The surface that the nanobody covered on its target, a WYL domain-containing protein from Flavobacteriaceae, was a stretch of β-strands and adjoining loops, with aromatic and aliphatic side chains set among charged ones. Every structure and outcome described here was computed, and none was tested in the laboratory.

The target's sequence was: MYVKAQVKKAIIDKRNIFIKYRKFDGDISERLVSDLDYNNSYTDDGFYNDHIKGFCHLRGEERTFRVSRITSITLL

The starting nanobody's sequence was: QVQLQESGGGLVQAGGSLRLSCAASGRTSGIEYMGWYRQAPGKERELVATITRGGSPFYADSVRGRFTIARDNAKNTVYLQMNSLNPEDTAVYYCNAVGRDPSGRKKRNYWGQGTQVTVSS

The predicted pose of the binder on its target:
């Protein structure tokens, strides 16, 4: 999956991302996010990383994003 | 601790240009990013452009090629040159800065009060 691969690359390379994100109400939001890491407790059994966390520049706070809701990703 | 003051907004005809400025004051040594967001009525505030201390810019797709962000670190000031303006660019434009607090543990963001840009057709 392209988005999953780009998220992994951004975390490994310590790069920021700009994402289009589908919220629960269906609206698309755009977020610039830094200090990325996985926010997932399953790592050792065929691991699926479906959440990330990072500092959301718009919100001024750490936010968690479900990877499946990311519809576009750009590495900075 | 950080104050941001915008200037340069106004009314312009479609196809015209405006230049926004934002000066940062206070404890500016921790600022890593400066940039611009905008908010039109009934819409969520959205990124327009951001620039790192090192001068690396990023632009939202809607403004790429028309807007240019630049930063003068000596003056702690960021500029947004807006060319080829269209009515969809009408919004309140907010200066934004992101940096770490003195402890170094947490990032914080800071906002200006906003400047109105109105593009008439």
């Amino acid at each position: 999956m392209y988005v999953k691969a780009q998220v992994k690359k951004a975390i490994i390379d310590k790069r920021n991302i700009f994402i289009k994100y589908r919220k629960f109400d269906g609206d698309i939001s755009e977020r610039l996010v830094s200090d990325l890491d996985y926010n997932n407790s399953y790592t050792d059994d065929g691991f699926y990383n479906d959440h990330i966390k990072g500092f959301c520049h718009l919100r001024g706070e750490e936010r968690t994003f479900r990877v499946s809701r990311i519809t576009s990703i750009t590495l900075l | 601790q950080v104050q941001l003051q915008e200037s340069g907004g106004g009314l312009v005809q479609a196809g015209g240009s405006l230049r926004l400025s934002c000066a940062a004051s206070g404890r500016t040594s921790g600022i890593e990013y400066m940039g611009w967001y905008r908010q039109a009525p009934g819409k969520e505030r959205e990124l327009v452009a951001t620039i790192t201390r090192g001068g690396s810019p990023f632009y939202a797709d809607s403004v790429r090629g028309r807007f240019t962000i630049a930063r003068d670190n000596a003056k702690n000031t960021v500029y947004l040159q807006m060319n080829s303006l269209n009515p969809e660019d009408t919004a309140v434009y907010y200066c934004n800065a992101v940096g770490r607090d003195p402890s170094g543990r947490k990032k914080r963001n800071y906002w200006g009060q906003g400047t109105q840009v109105t593009v008439s057709s």

Numbering runs sequentially along each chain, without an antibody scheme. In the starting model, the binder's CDR2 lay against target F18, L32 and L76, while CDR3 reached D35, F55 and the segment from H57 to G60. CDR1 and several framework residues also took part. Every substitution was made in the binder, on the best design so far, called the incumbent.

The first design carried N109D. In CDR3, N109 had hydrogen-bonded to the backbone of target H57 and L58 and rested on G60. Predicted affinity stood far below that of the starting design, and no reliable pose emerged. Aspartate cannot donate hydrogen bonds as asparagine does, and its charge may have been unwelcome so near backbone carbonyls.

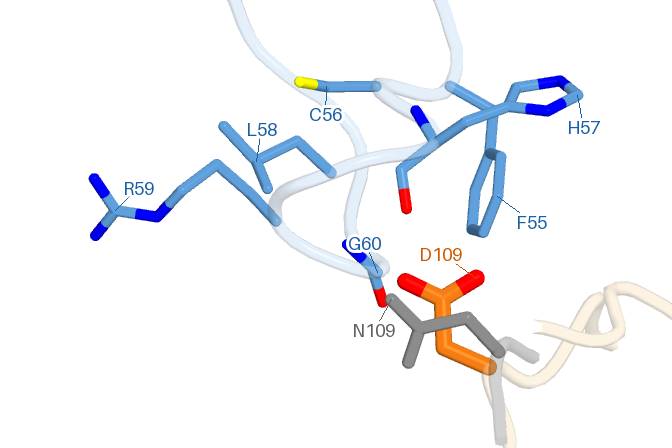
N109D is overlaid on the earlier pose near target H57, L58 and G60, with the old side chain gray, the new one orange and target residues blue. Only one of the repeated predictions is pictured each time, with dashes for its possible hydrogen bonds; only those that persist from model to model count as bonds in the text.

Next came F58I/R105K/K106R. F58 in CDR2 had lain against target F18 and L76, whereas the two CDR3 residues had made no lasting contact. The combination strengthened the predicted interaction and became the incumbent. I58 kept both partners and added target L32, while K105 and R106 stayed free. Binder D61 gained a salt bridge to target K20, and binder E46 no longer sat near the like-charged target E30. Isoleucine may have fitted the hydrophobic patch better, but its share of the gain was not isolated.

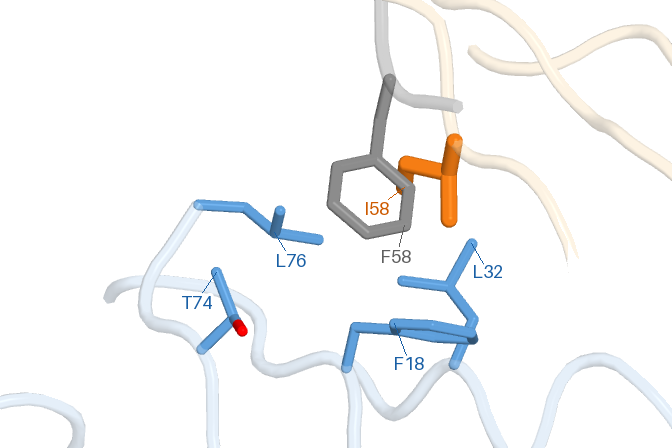
F58I is shown beside target F18, L32 and L76.

Y33T/K107Q/N109T altered CDR1 and CDR3. Y33 had hydrogen-bonded to target N16 and leaned on L32 and H57, K107 had lain along S34, D35 and F55, and N109 had bonded to the H57 backbone. The variant's modelled engagement faded sharply. Q107 formed hydrogen bonds to target S34 and D35, but both threonines only grazed the surface. The new bonds apparently could not repay the lost contacts.

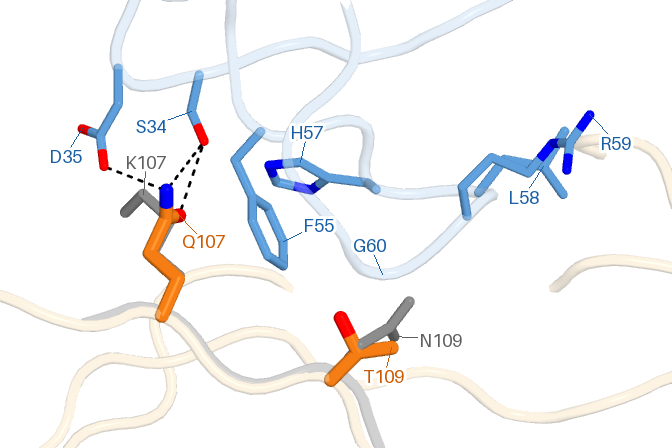
K107Q and N109T are shown with target S34, D35, F55, H57 and G60.

In I58K/Y59K/N109D, the replaced residues were I58, on the target's F18, L32 and L76, its neighbor Y59, which brushed F18, and N109, at the H57 backbone. Expected affinity stood well below the incumbent's, with no dependable pose. N109D had already been very costly alone, so little could be concluded about the lysines.

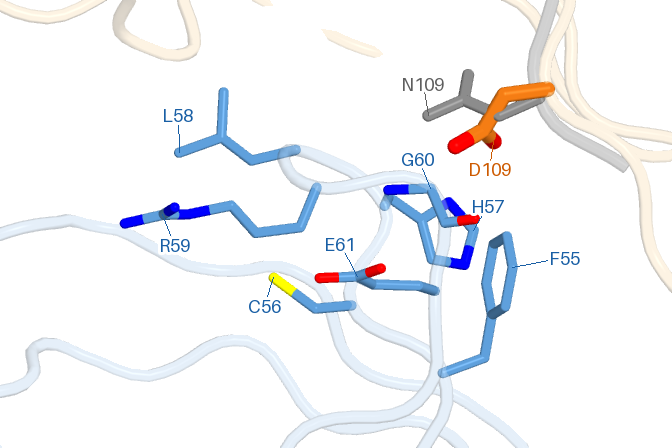
N109D is overlaid on the earlier pose beside target residues F55 to E61.

Y33E/Y59W/V98I changed the tyrosine spanning target N16, L32 and H57, the tyrosine skimming F18, and a CDR3 valine that sat on F55 and H57. The set greatly weakened the predicted interaction, and the binder could not be placed with confidence. Exchanging a packed ring for a charge at position 33 was a plausible cause, though not a separable one.

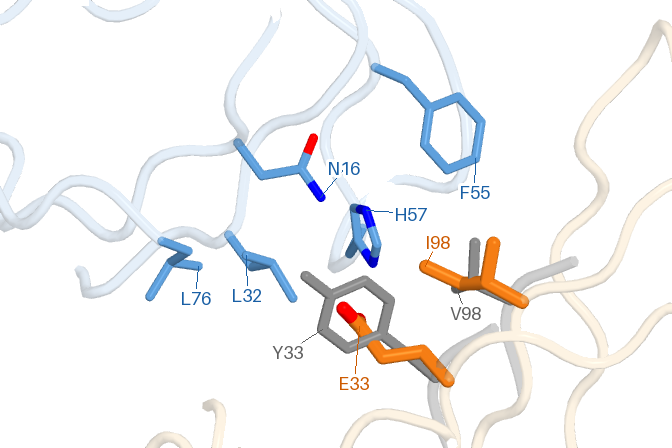
Y33E and V98I are overlaid on the earlier pose near target N16, L32, F55 and H57.

V98A shortened the valine resting on target F55 and H57. Engagement was predicted to fall steeply. A98 lost F55 and scarcely reached H57, and binder I58 slipped off target L32. The two rings seemed to need more hydrophobic bulk than a methyl group offered.

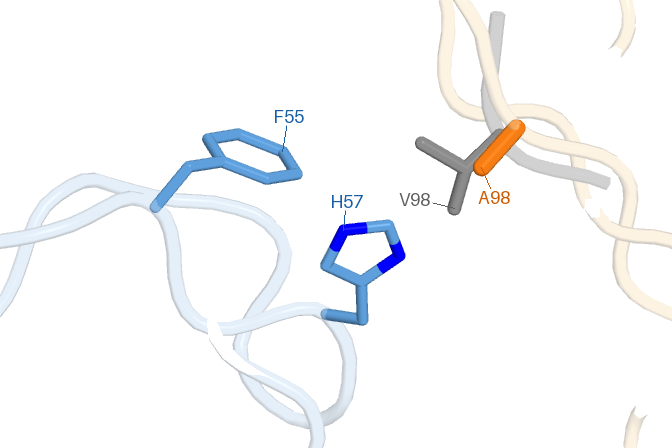
V98A is shown with target F55 and H57.

T50D/Y59H/N109H replaced two CDR2 residues in glancing contact with target L32 and F18, along with the asparagine bonded to the H57 backbone. Computed affinity lay far beneath the incumbent's, and no trustworthy pose was found. A charge beside the leucine or a ring against the backbone could each have been responsible.

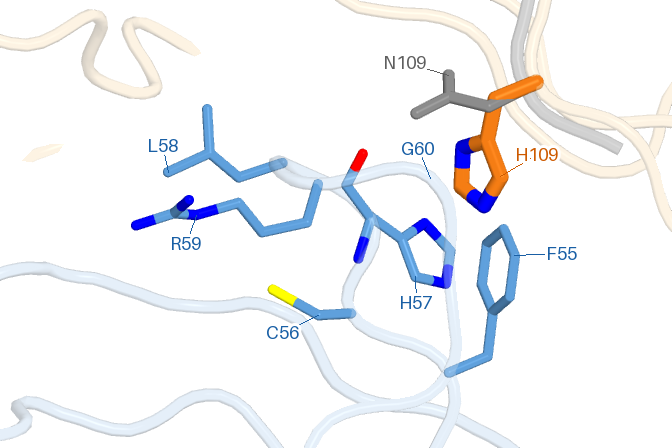
N109H is overlaid on the earlier pose near target H57, L58 and G60.

N109A removed the amide that bonded to the target's H57 backbone and lay over G60. The substitution strengthened the modelled interaction, and this design became the incumbent. A109 touched target F55 and G60 only lightly, so new contacts did not explain the gain. The hydrogen bond was evidently dispensable, and a small, neutral residue may simply have sat more easily there.

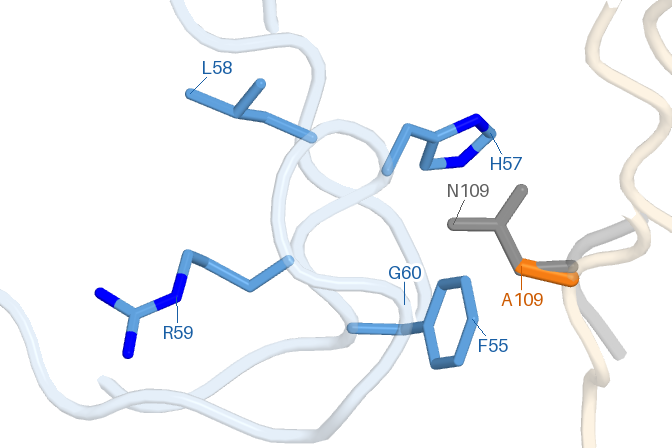
N109A is shown with target F55, H57 and G60.

Y33D/Y59W/A109V exchanged the tyrosine on target N16, L32 and H57 and two residues that merely brushed the target, Y59 at F18 and A109 at F55 and G60. Predicted engagement dropped heavily. V109 pressed on target F55 and G60, but D33 kept only a faint touch on H57, and W59 added nothing. Binder V98 also lost target F55, perhaps nudged away by the larger residue at 109.

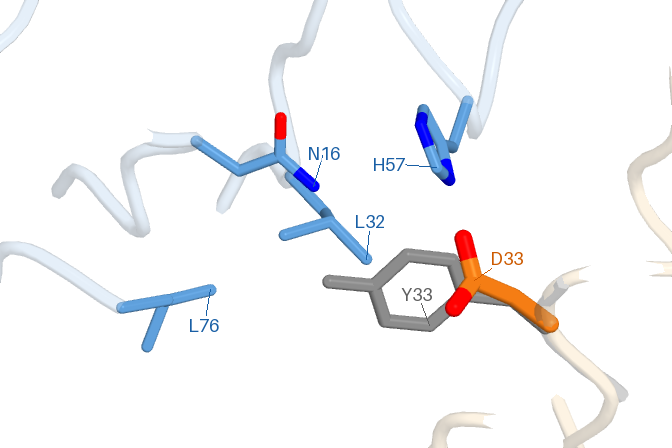
Y33D is shown with target N16, L32 and H57.

In T52S/V98I/R108P, T52 of CDR2 had had no regular partner, V98 had rested on target F55 and H57, and R108 had grazed F55. Predicted affinity stood above the incumbent's, and the design took its place. I98 held both rings, P108 skimmed F55 and G60, and S52 remained free. Binder Y37 now met target H57, binder N96 bonded to that residue's backbone, and binder R100 paired with target D35, while K107 drew away. A fuller side chain at 98 and a loop stiffened by proline may have reseated CDR3, but neither was tested alone.

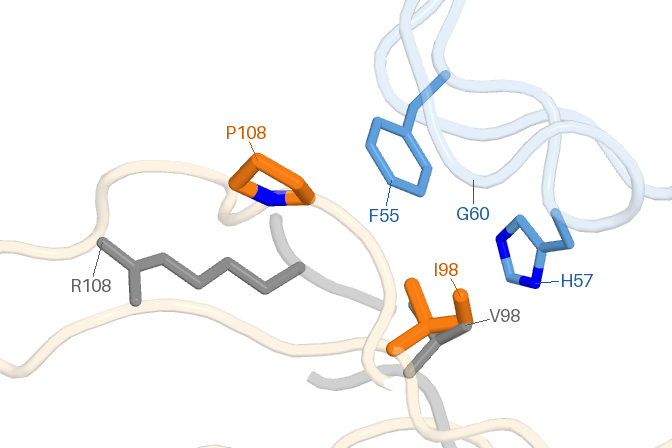
V98I and R108P are shown with target F55, H57 and G60.

Y59F/R100G/R106S took out a tyrosine that brushed target F18 and E30, and two arginines that by now both formed salt bridges with target D35. R106 also lay on F55. The changes severely weakened the computed interaction and left no credible pose. Stripping the aspartate of both partners was the likeliest reason, although glycine may also have loosened the loop.

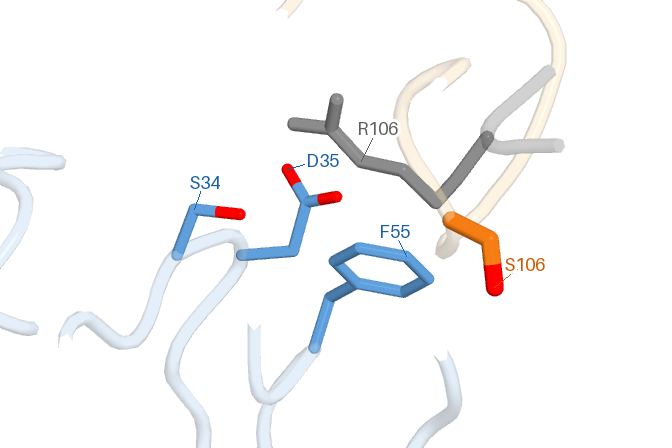
R106S is shown with target S34, D35 and F55.

Y33L put an aliphatic side chain in place of the tyrosine that bonded to target N16 and lay on L32 and H57. The variant's expected engagement faded markedly. L33 retained only L32, and binder Y37 also lost target H57. Binder E32 picked up a hydrogen bond to target N16, seemingly without making up the loss. Hydrophobicity alone appeared insufficient where tyrosine had supplied a broad ring and a hydroxyl.

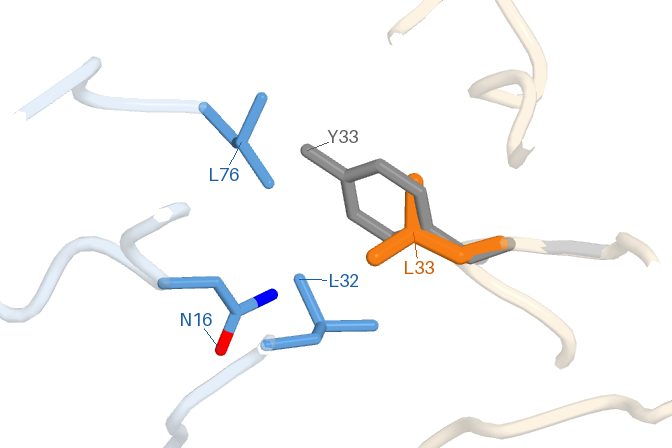
Y33L is shown near target N16, L32 and L76, with the old binder overlaid on the new pose.

I58N introduced an amide where isoleucine had met target F18 and L76. Predicted affinity stood about level with that of the incumbent, which was retained. N58 kept both partners, while binder T50 settled on target L32 and binder L47 on target E30. Since asparagine matched isoleucine here, moderate size may have mattered more than hydrophobicity.

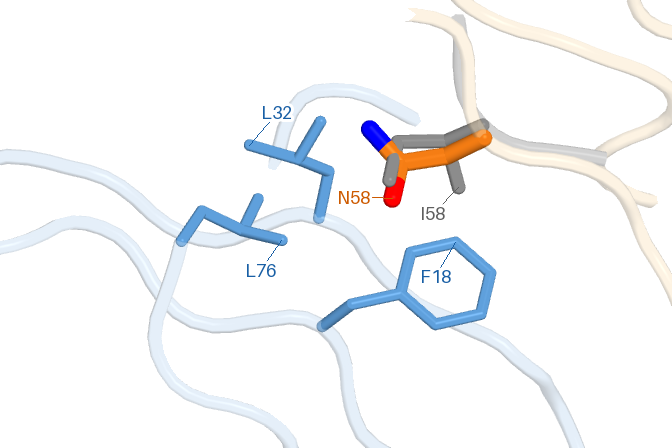
I58N is shown with target F18, L32 and L76.

A109V enlarged the alanine that now lay against target G60 and shared a backbone-to-backbone hydrogen bond with it. The substitution greatly weakened the predicted interaction. V109 still touched G60, but that bond was gone, as were the links from binder Y37 and N96 to target H57 and from R100 to D35. Binder K107 returned to target D35 and F55. The branched side chain probably held CDR3 too far from the target's backbone.

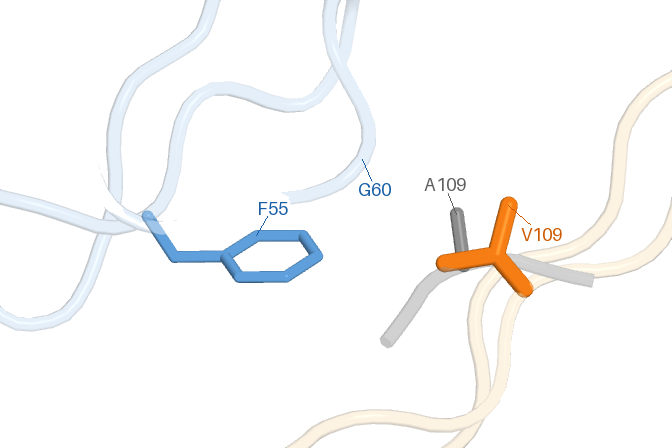
A109V is shown with target F55 and G60.

Y33N/I98S/K107F changed the tyrosine on target N16, L32 and H57, the isoleucine on F55 and H57, and a lysine now only just reaching F55. Modelled engagement declined steeply. N33 kept H57 alone, S98 touched F55 and hydrogen-bonded to H57, and F107 gained no real purchase. Smaller polar residues presumably covered too little of the surface around H57.

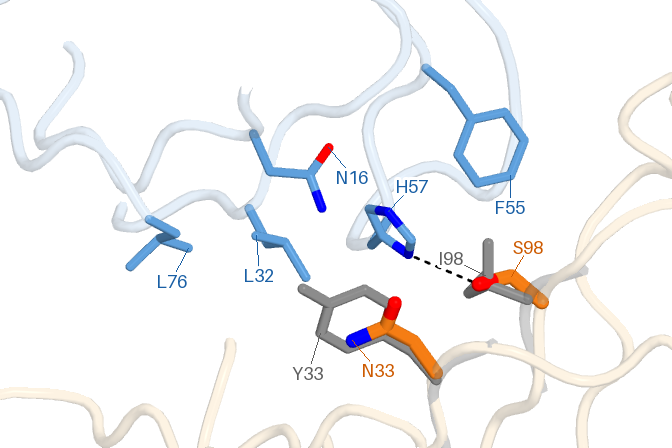
Y33N and I98S are shown with target N16, L32, F55 and H57.

N96L replaced the asparagine at the base of CDR3, which had hydrogen-bonded to the backbone of target H57. Computed affinity fell far short of the incumbent's, and the complex had no reliable pose. Leucine's side chain cannot make that bond and may have left a backbone group buried without a partner.

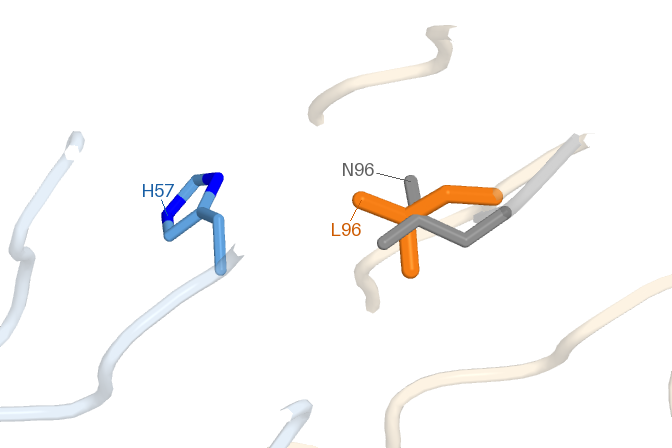
N96L is overlaid on the earlier pose beside target H57.

Y33S/Y59K/R100H altered the tyrosine bridging target N16, L32 and H57, the tyrosine at the edge of F18 and E30, and an arginine paired with D35. The set sharply weakened the expected interaction, leaving the pose uncertain. Serine probably could not span the tyrosine's site, and histidine, shorter and mostly uncharged, is a poor stand-in for arginine, but the effects could not be separated.

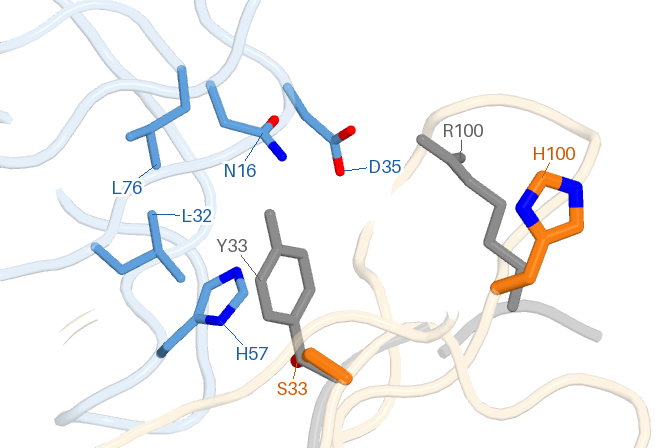
Y33S and R100H are overlaid on the earlier pose near target N16, L32, D35 and H57.

The best design overall carried T52S/F58I/V98I/R105K/K106R/R108P/N109A. It had a confidently modelled interface and was predicted to bind far better than the starting nanobody.

Its sequence was: QVQLQESGGGLVQAGGSLRLSCAASGRTSGIEYMGWYRQAPGKERELVATISRGGSPIYADSVRGRFTIARDNAKNTVYLQMNSLNPEDTAVYYCNAIGRDPSGKRKPAYWGQGTQVTVSS

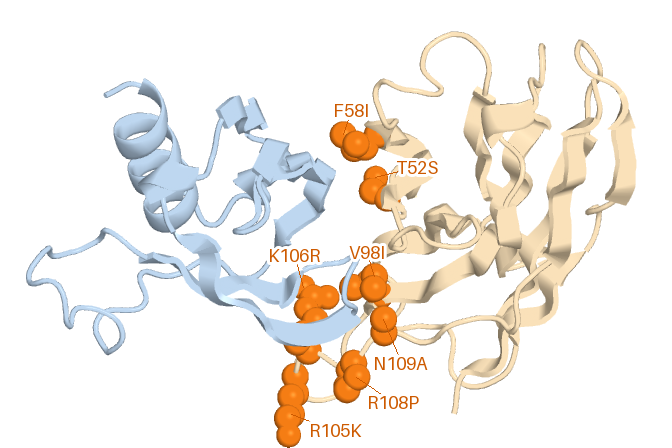
The final complex is shown with the target pale blue, the binder pale orange and the side chains that differ from the start as orange spheres.

The predictions favored a binder that closely covered the target's F55 and its H57 to G60 segment. That meant tyrosine at binder position 33, reaching target N16, L32 and H57, and a branched hydrophobic residue at 98, on F55 and H57. Asparagine at 96 supplied a bond to the target's backbone, and alanine at 109 allowed a close approach to G60. Arginines at 100 and 106 answered target D35, though their worth was examined only in combinations. Position 58, over target F18 and L76, accepted isoleucine or asparagine. Framework Y37, R45 and W111 covered target L58, binder L47 met target F18, and binder E44 and D61 paired with target K23 and K20, but none of these was varied.

The models argued against giving up the tyrosine at 33, shrinking 98 to alanine, putting leucine at 96, or placing a negative charge or a branched side chain at 109. On this surface, a new hydrogen bond or an extra contact was no assurance of stronger predicted binding when it came at the expense of the fit around target H57.